# Substitutions in a nanobody against a bacterial OB-fold protein

The target is a bacterial OB-fold nucleic acid binding domain-containing protein, and the binder is a 119-residue nanobody. All structures and binding outcomes here are computed predictions, not measurements.

Target sequence: MKKSLISLFSMLIMSFSVHATEARIEAYKAPFHVGETVMACGKVAQVSQGKKSQYLNLDKSYPNQTLTILIWNRNLKPFEERFGKLDNLEDQKICVRGKITEYKNKLQIQVSNPQYLRLMK

Starting design: EVQLLESGGGEVQPGGSLRLSCAASGFTFSRSWMSWYRQAPGKQREWVSVITDDGETNYAESVKGRFTISRDNAKNTLYLQMSSLRAEDTAVYYCAKYSFARGDANIYWGQGTLVTVKP

Modelled complex:
Amino acid sequence: MKKSLISLFSMLIMSFSVHATEARIEAYKAPFHVGETVMACGKVAQVSQGKKSQYLNLDKSYPNQTLTILIWNRNLKPFEERFGKLDNLEDQKICVRGKITEYKNKLQIQVSNPQYLRLMK
Amino acid sequence: EVQLLESGGGEVQPGGSLRLSCAASGFTFSRSWMSWYRQAPGKQREWVSVITDDGETNYAESVKGRFTISRDNAKNTLYLQMSSLRAEDTAVYYCAKYSFARGDANIYWGQGTLVTVKP
């Protein structure tokens, strides 16, 4: 009985520290999670290039994508080392961990490191 | 044609309340996910709240516990009940509709309604 009371108290304290896990969502549900860090999944419909960045457009091509994954060119090399040219990701299902934000009427996640991008089978 | 018409903005003292409305037409409101955004002077537009077609809601951390989003599908109207208002809530508030239909994955905006919380 003495050990059980101490263990119960310790377990209650520990349970409050476990609420950091982000939701896994399909990309079309991004509007429900704006401002949140999530793992968002979808099929790469298009890879395109901007002046200083690369875009992976999920589910549909620009301008109809459900969610854009933005990779700044300054961070691009590690992604290319892991995945080759990003065009190789077209038609592949991926999951991306990051914060959903709105920019110019579109929802996006900026990704700085390839560990936050997973190619799904 | 999607149309979103906000109303109910105005001036209020800190700690006060306002209810915003958004009259919607030109789409099937009851099947749409709806949202409120706001834009303070000199700042980027920011998300405030969302409500799904079946009534699930979510809120920006800055407004949780003070703002309540709701919808009336019979009236095609989206609402935002704001309470415990602060100066930082001063902004133009926009009603928004999400679309992920084929050929259209944009956010549609109303004209906005101004909320001013007097310092």

Numbering is sequential along each chain and follows no antibody scheme.

In the starting model, binder Trp33, Val50, Thr52, Glu56 and Asn58 gather around Phe32, a helical residue of the target. Binder Trp33, Tyr98 and Phe100 cover the neighbouring target Pro31. Further along CDR3, residues 104 to 107 meet target Asn64, Gln65, Asn105, Lys106 and Leu107. The framework also takes part, with Trp47 against target Val34, and Tyr37 and Trp109 against target Glu102. This design is the first lead.

## 1. Arg102Gly

Arg102, in the binder's CDR3, only grazes target Lys60. Predicted binding by the Arg102Gly variant resembles that of the starting design, which stays the lead.

Glycine keeps the same marginal contact. Elsewhere, binder Phe100 leaves target Thr66, and binder Asp104 loses its backbone hydrogen bond to target Asn64. The arginine side chain appears to contribute little.

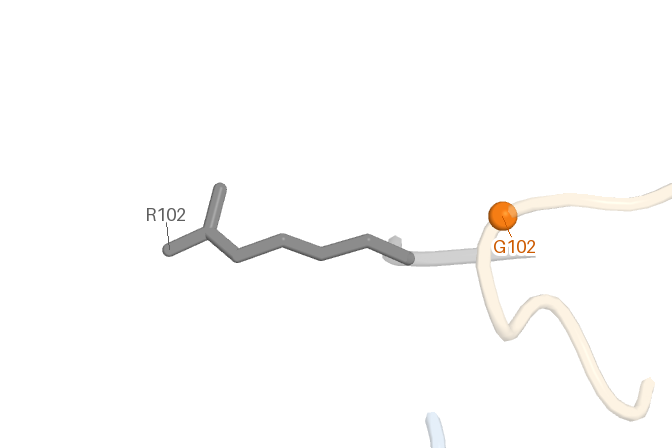
Arg102Gly, with the old side chain gray and the new residue orange; target residues, blue in close-ups, are too distant to be drawn here. In every panel, a dashed line is a polar contact in that particular model; a bond that most other predictions lack is treated as absent in the text.

## 2. Glu56Gln, Ala101Pro and Ile107Tyr

Binder Glu56 rests on target Phe32, Ala101 brushes target Lys60, and Ile107 lies against target Asn105 and Leu107. Together, these substitutions reduce predicted binding.

The variant has no reliable placement on the target. Proline may restrict CDR3, or tyrosine may be too large for its site, but the effects cannot be separated.

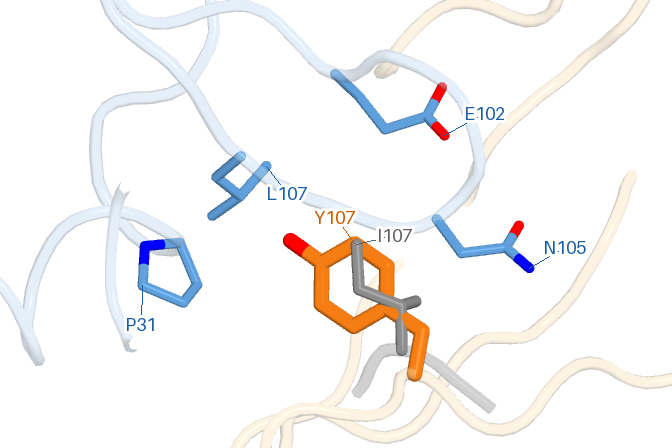
Ile107Tyr overlaid on the earlier pose, near target Pro31, Glu102, Asn105 and Leu107.

## 3. Val50Trp, Ala101Phe and Gly103His

Binder Val50 contacts target Phe32, while Ala101 and Gly103 lie at the fringe, near target Lys60 and Asn64 respectively. Introduced into this binder, the combination is a setback for modelled binding.

No dependable complex emerges. Every substitution adds bulk, so crowding is plausible, perhaps where several binder side chains already surround target Phe32.

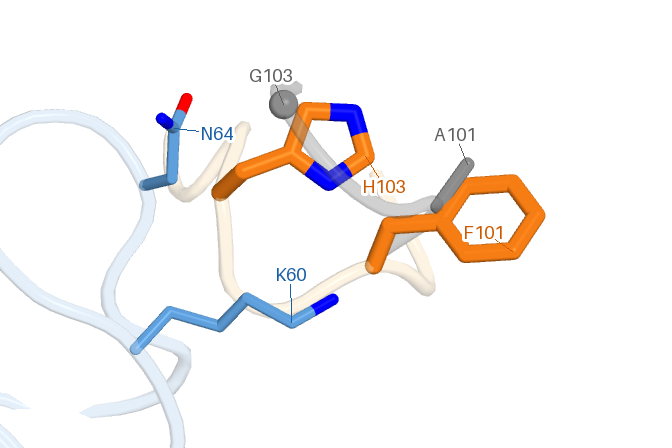
Gly103His and Ala101Phe overlaid on the earlier pose, beside target Lys60 and Asn64.

## 4. Asp104Gly

In CDR3, Asp104 hydrogen-bonds through its backbone to target Asn64. The predicted affinity conferred by Asp104Gly far exceeds that of the starting design, and this variant becomes the current lead.

The glycine only skims target Gln65 and Thr66. Binder Asn106 gains a hydrogen bond to the backbone of target Pro63, while binder Phe100 loses contact with target Pro31. These contacts hardly explain so large a gain. Glycine may permit a backbone shape that suits the loop, or removing the carboxylate may avoid the cost of stripping water from a charge.

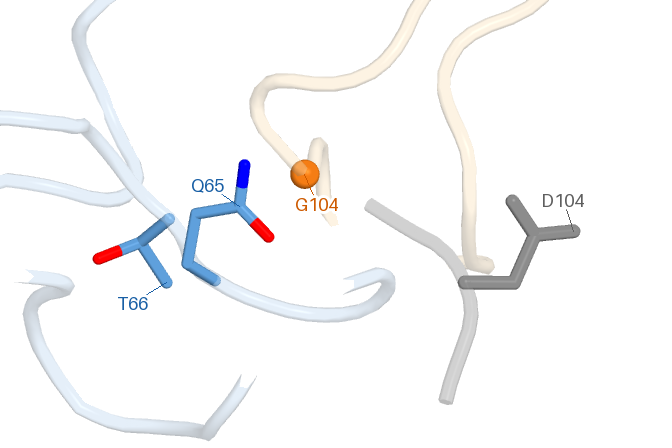
Asp104Gly beside target Gln65 and Thr66, with the old binder overlaid on the new pose.

## 5. Phe29Val and Ile107Ser

Phe29, in CDR1, has no consistent target contact. Binder Ile107 sits against target Asn105 and Leu107 and shares a backbone-to-backbone hydrogen bond with that asparagine. Computed binding by this variant trails the current lead's by a wide margin.

Its position on the target is uncertain. Valine could weaken the internal support of CDR1, and serine removes nonpolar surface from the interface. Either might contribute.

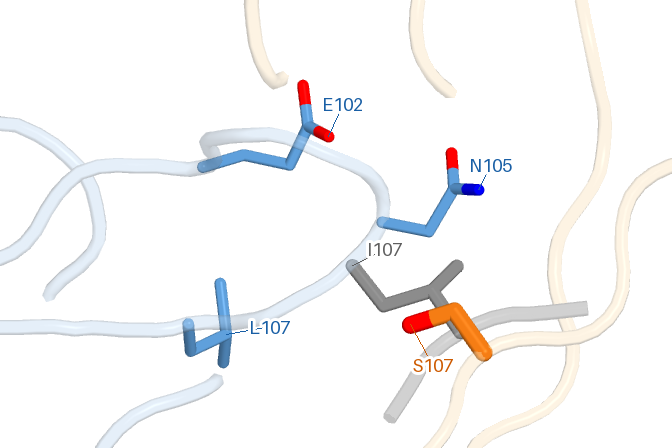
Ile107Ser overlaid on the earlier pose, with target Glu102, Asn105 and Leu107.

## 6. Ile107Leu

Binder Ile107, against target Asn105 and Leu107, is exchanged for its isomer. Ile107Leu leaves predicted binding about as it was, and the lead keeps isoleucine.

The new leucine preserves both contacts and the backbone hydrogen bond, and also reaches target Lys106. The site seems to tolerate different branching when size and hydrophobicity are conserved.

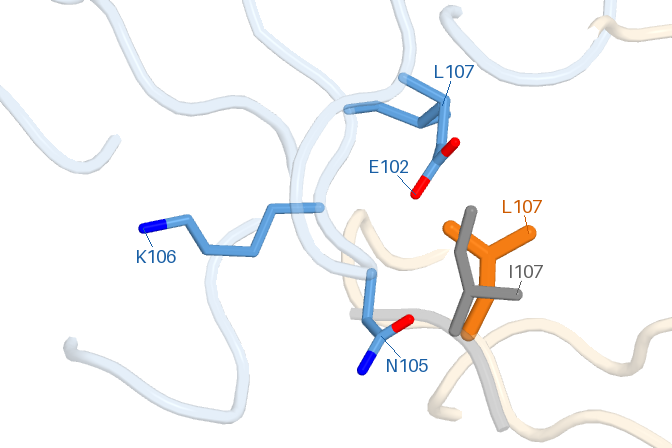
Ile107Leu among target Glu102, Asn105, Lys106 and Leu107.

## 7. Ile107Ser

The same isoleucine, beside target Asn105 and Leu107, now becomes serine with no accompanying change. Ile107Ser is a major setback for predicted binding.

No convincing bound arrangement is found. Serine could in principle make the same backbone hydrogen bond, so lost hydrophobic packing is the likelier cause. This substitution is enough to account for variant 5, although the effect of Phe29Val remains unknown.

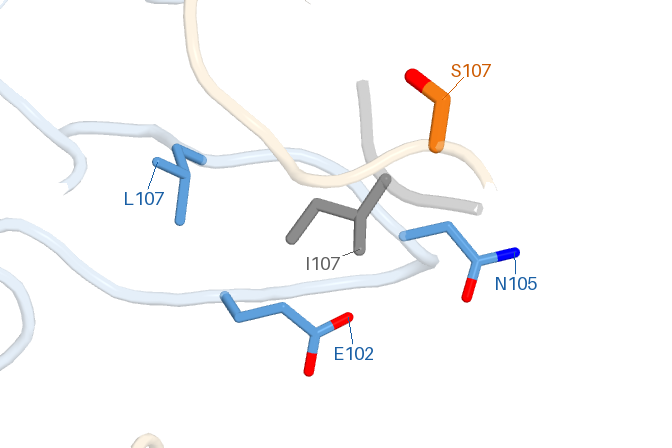
Ile107Ser placed on the earlier pose, facing target Glu102, Asn105 and Leu107.

## 8. Trp33Ile and Thr57Leu

Trp33 in CDR1 covers target Pro31 and Phe32, and Thr57 in CDR2 just reaches the same phenylalanine. The expected affinity with this pair falls far below that of the current lead.

The complex cannot be modelled with confidence. Losing the broad indole surface is a reasonable suspect, but this pair does not isolate it.

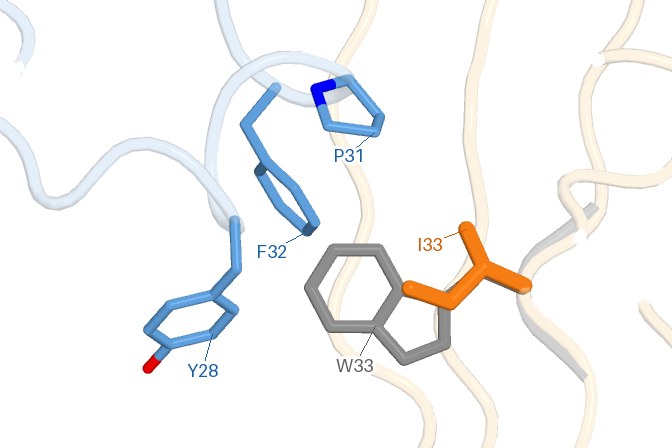
Trp33Ile overlaid on the earlier pose, near target Tyr28, Pro31 and Phe32.

## 9. Tyr98Gln, Arg102Ser and Asn106Gly

Binder Tyr98 contacts target Pro31 and Leu107, and Arg102 grazes target Tyr28. Binder Asn106 hydrogen-bonds to target Gln65 and the Pro63 backbone, and leans on target Lys106. Predicted binding by this variant is far weaker than the current lead's.

With no trustworthy pose, the cause stays open. The variant gives up both an aromatic ring and a hydrogen-bonding side chain, and another glycine may loosen CDR3.

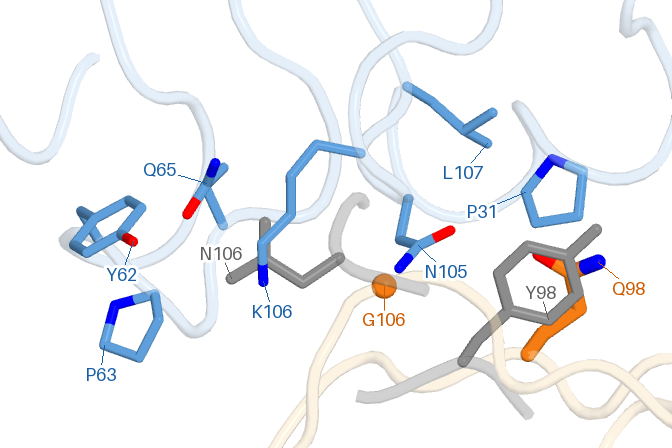
Asn106Gly and Tyr98Gln, with target residues including Pro31, Pro63, Gln65, Lys106 and Leu107.

## 10. Glu56Asp, Tyr98Ala and Gly104Ala

Binder Glu56 meets target Phe32, Tyr98 meets target Pro31 and Leu107, and Gly104 skims target Gln65 and Thr66. These substitutions sharply reduce computed binding.

The binder again lacks a reliable placement. Loss of Tyr98 is shared with variant 9, which suggests that its ring matters, though alanine at 104 could also disturb the loop.

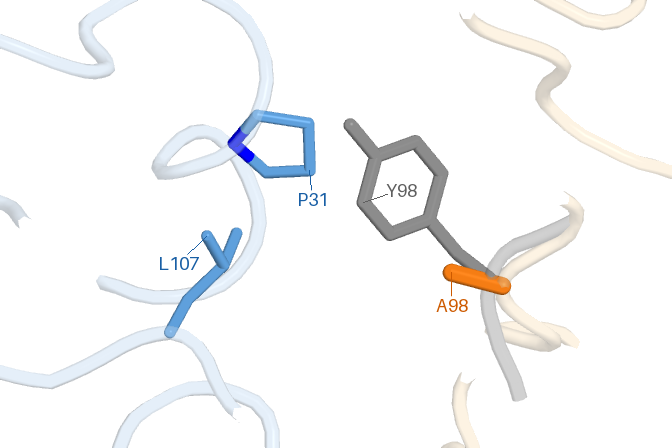
Tyr98Ala overlaid on the earlier pose, beside target Pro31 and Leu107.

## 11. Arg102Gly and Asn106Ser

Binder Arg102 lightly touches target Tyr28, while Asn106 engages target Pro63, Gln65 and Lys106. Introduced together, the substitutions are an improvement for predicted binding, and both join Gly104 in the current lead.

Gly102 stays marginally in touch with target Tyr28. Ser106 keeps only the hydrogen bond to the target Pro63 backbone, so contacts at these positions do not explain the gain. Smaller residues may let CDR3 settle better. Arg102Gly is neutral in variant 1, but that loop still carries Asp104, so neither substitution can take sole credit.

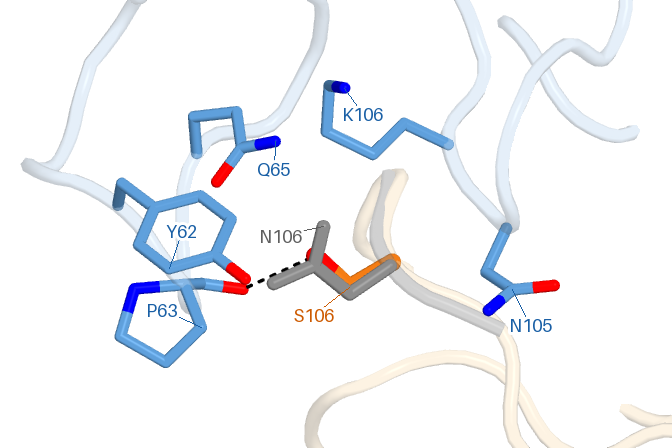
Asn106Ser with target Tyr62, Pro63, Gln65, Asn105 and Lys106.

## 12. Trp33Ile

In the current lead, Trp33 spans target Tyr28, Lys29 and Pro31. The modelled affinity conferred by Trp33Ile falls far short of the lead's.

No credible pose remains, and this time the substitution stands alone. Hydrophobicity is apparently not enough here: isoleucine probably cannot cover the helical surface as a large, flat indole does.

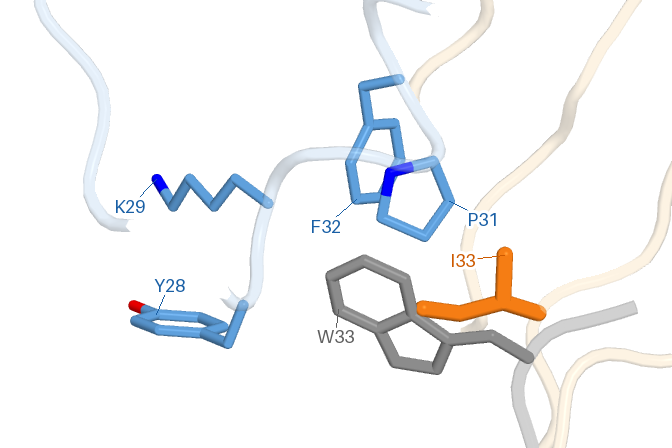
Trp33Ile against target Tyr28, Lys29, Pro31 and Phe32.

## 13. Val50Leu and Ala105Met

Binder Val50 touches target Pro31 and Phe32. Binder Ala105 nestles among target Gln65, Thr66 and Leu107, with backbone-to-backbone hydrogen bonds to the glutamine and leucine. Predicted binding by this variant lags far behind that of the current lead.

Its bound geometry is unresolved. Both substitutions lengthen side chains already in contact with the target, and either could push the surfaces apart.

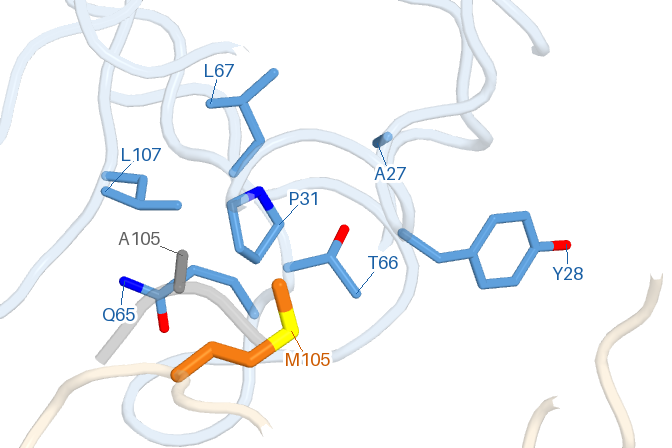
Ala105Met amid target residues including Tyr28, Pro31, Gln65, Thr66 and Leu107.

## 14. Trp33Val, Ala105Tyr and Ser106Trp

Binder Trp33 lies across target Tyr28, Lys29 and Pro31. Ala105 contacts target Gln65, Thr66 and Leu107, and Ser106 bonds to the target Pro63 backbone. The combination greatly reduces expected binding.

No well-defined complex is predicted. Given variant 12, removing Trp33 may be sufficient, so little can be concluded about the new aromatic residues in CDR3.

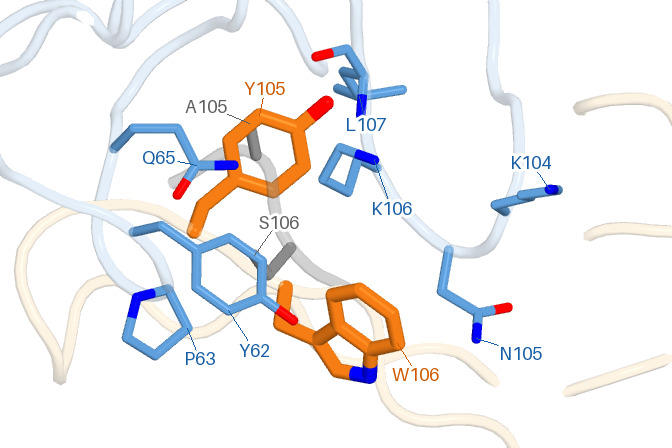
Ala105Tyr and Ser106Trp overlaid on the earlier pose, near target residues including Pro63, Gln65, Lys106 and Leu107.

## 15. Ile107Phe

Binder Ile107 still contacts target Asn105 and Leu107 and bonds to the asparagine's backbone. In this binder, Ile107Phe is a severe setback for modelled binding.

The variant cannot be placed reliably. With leucine tolerated and serine disfavored, the site appears to need a medium-sized aliphatic group, and a rigid ring probably fits poorly.

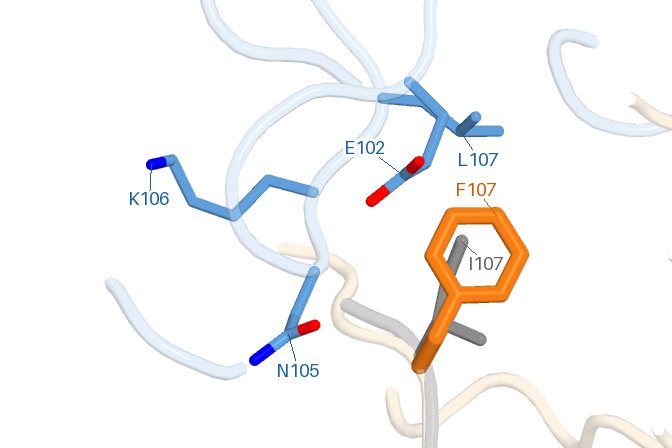
Ile107Phe overlaid on the earlier pose, with target Glu102, Asn105, Lys106 and Leu107.

## 16. Ser99Asp

Ser99 in CDR3 makes glancing contact with target Pro63, Asn64 and Gln65. The predicted affinity conferred by Ser99Asp is far below that of the current lead.

Aspartate finds no steady partner on the target. Binder Ala105 trades packing against target Gln65 and Thr66 for target Asn64, and both its backbone and binder Ser106 gain hydrogen bonds to target Lys106. Binder Tyr37 loses target Glu102. The added charge may reseat the loop unfavorably, at a cost the new hydrogen bonds do not repay.

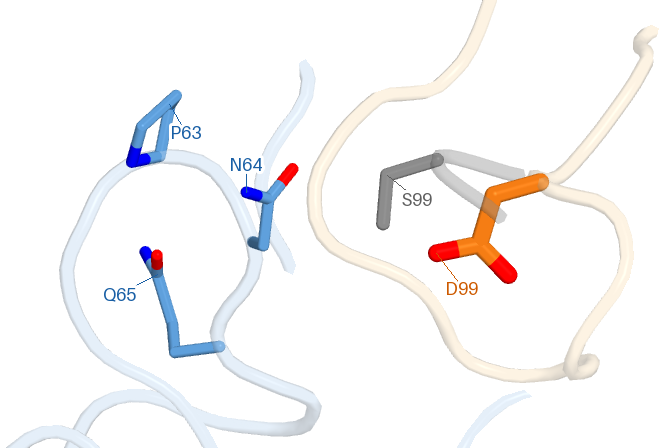
Ser99Asp beside target Pro63, Asn64 and Gln65.

## 17. Thr57Ile, Ala105Ile and Ser106Asn

Binder Thr57 brushes target Phe32, Ala105 sits among target Gln65, Thr66 and Leu107, and Ser106 bonds to the target Pro63 backbone. Computed binding by this variant surpasses that of the current lead, and all three substitutions are carried forward.

The pose shifts. Ile105 packs against target Tyr28, Pro31 and Thr66, and its backbone bonds to target Lys106. The restored Asn106 hydrogen-bonds to target Asn64 and Lys106, while Ile57 remains peripheral. Framework Arg45 gains a salt bridge with target Glu102 and a hydrogen bond to target Asn105. Binder Phe100 regains target Pro31 as binder Val50 loses it, and Trp33 leaves target Tyr28 and Lys29.

Isoleucine at 105 plausibly fills a nonpolar patch, though its contribution is not isolated. The result does suggest that this position can accept more than alanine, despite variants 13 and 14.

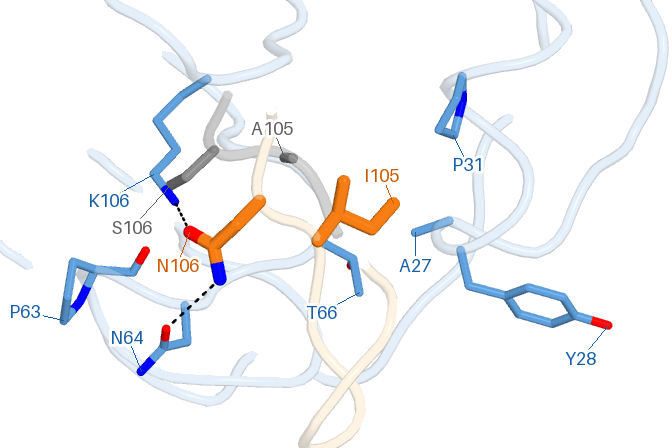
Ala105Ile and Ser106Asn, with target residues including Tyr28, Pro31, Asn64, Thr66 and Lys106.

## 18. Ile57Leu, Tyr98Gly and Gly104Asp

Binder Ile57 grazes target Phe32, Tyr98 rests on target Pro31, and Gly104 lies just within reach of target Lys60, Asn64 and Thr66. These substitutions cut predicted binding steeply.

No dependable pose results. The variant removes the Tyr98 ring and reverses the favorable substitution of variant 4, and either could explain the loss.

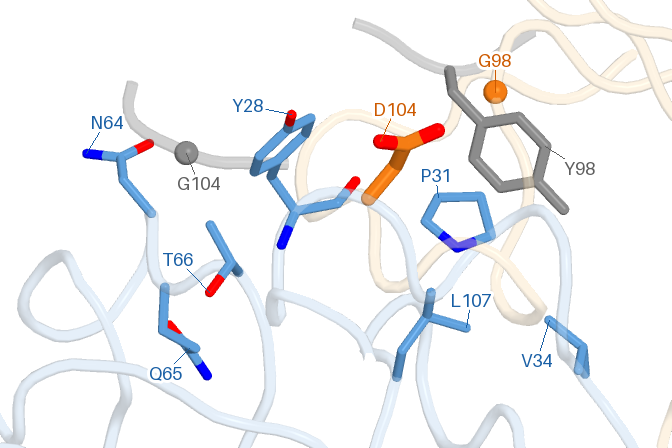
Gly104Asp and Tyr98Gly overlaid on the earlier pose, near target residues including Pro31, Asn64, Thr66 and Leu107.

## 19. Ile107Thr

In the shifted pose, binder Ile107 lies against target Leu107. Introduced here, Ile107Thr is a setback for predicted binding, and the lead is unchanged.

Threonine only grazes target Asn105. Binder Arg45 loses its salt bridge, Phe100 leaves target Pro31, and Asn106 loses its bond to target Lys106, although Trp33 regains target Lys29. Threonine is branched like isoleucine but smaller and polar, so weaker nonpolar packing probably unsettles the wider interface.

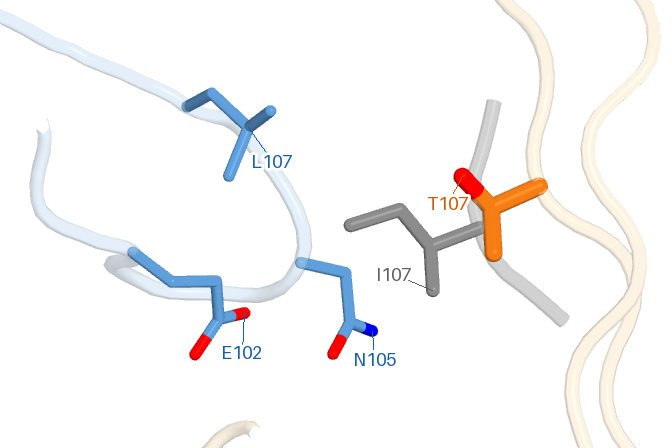
Ile107Thr with target Glu102, Asn105 and Leu107.

## The final design

Variant 17 is the best overall, with predicted binding far better than the start's and a confidently modelled interface. It differs from the start by Thr57Ile, Arg102Gly, Asp104Gly and Ala105Ile.

Final sequence: EVQLLESGGGEVQPGGSLRLSCAASGFTFSRSWMSWYRQAPGKQREWVSVITDDGEINYAESVKGRFTISRDNAKNTLYLQMSSLRAEDTAVYYCAKYSFAGGGINIYWGQGTLVTVKP

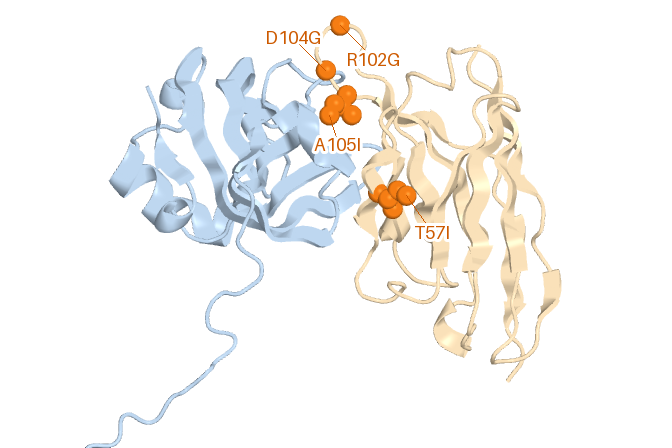
The final complex, with the target pale blue, the binder pale orange and the side chains that differ from the start as orange spheres.

## What this target wants from a binder

The predictions favor broad coverage of target Pro31 and Phe32. Binder Trp33 has the clearest support, since isoleucine cannot replace it. Tyr98 probably matters too, although it is only ever changed alongside other residues. Phe100 and the CDR2 residues Val50, Thr52, Glu56 and Asn58 complete this patch.

In CDR3, the models favor isoleucine or leucine at 107, against target Leu107, and glycine over aspartate at 104. The best combination also has glycine at 102, a branched nonpolar isoleucine at 105 and a hydrogen-bonding asparagine at 106. Framework Tyr37, Arg45 and Trp109 supply aromatic packing and a complementary charge around target Glu102.

The predictions argue against aspartate at binder positions 99 and 104, small polar or aromatic residues at 107, and loss of the rings at 33 and probably 98. Larger residues at 50 are also suspect, though that evidence comes only from combined substitutions.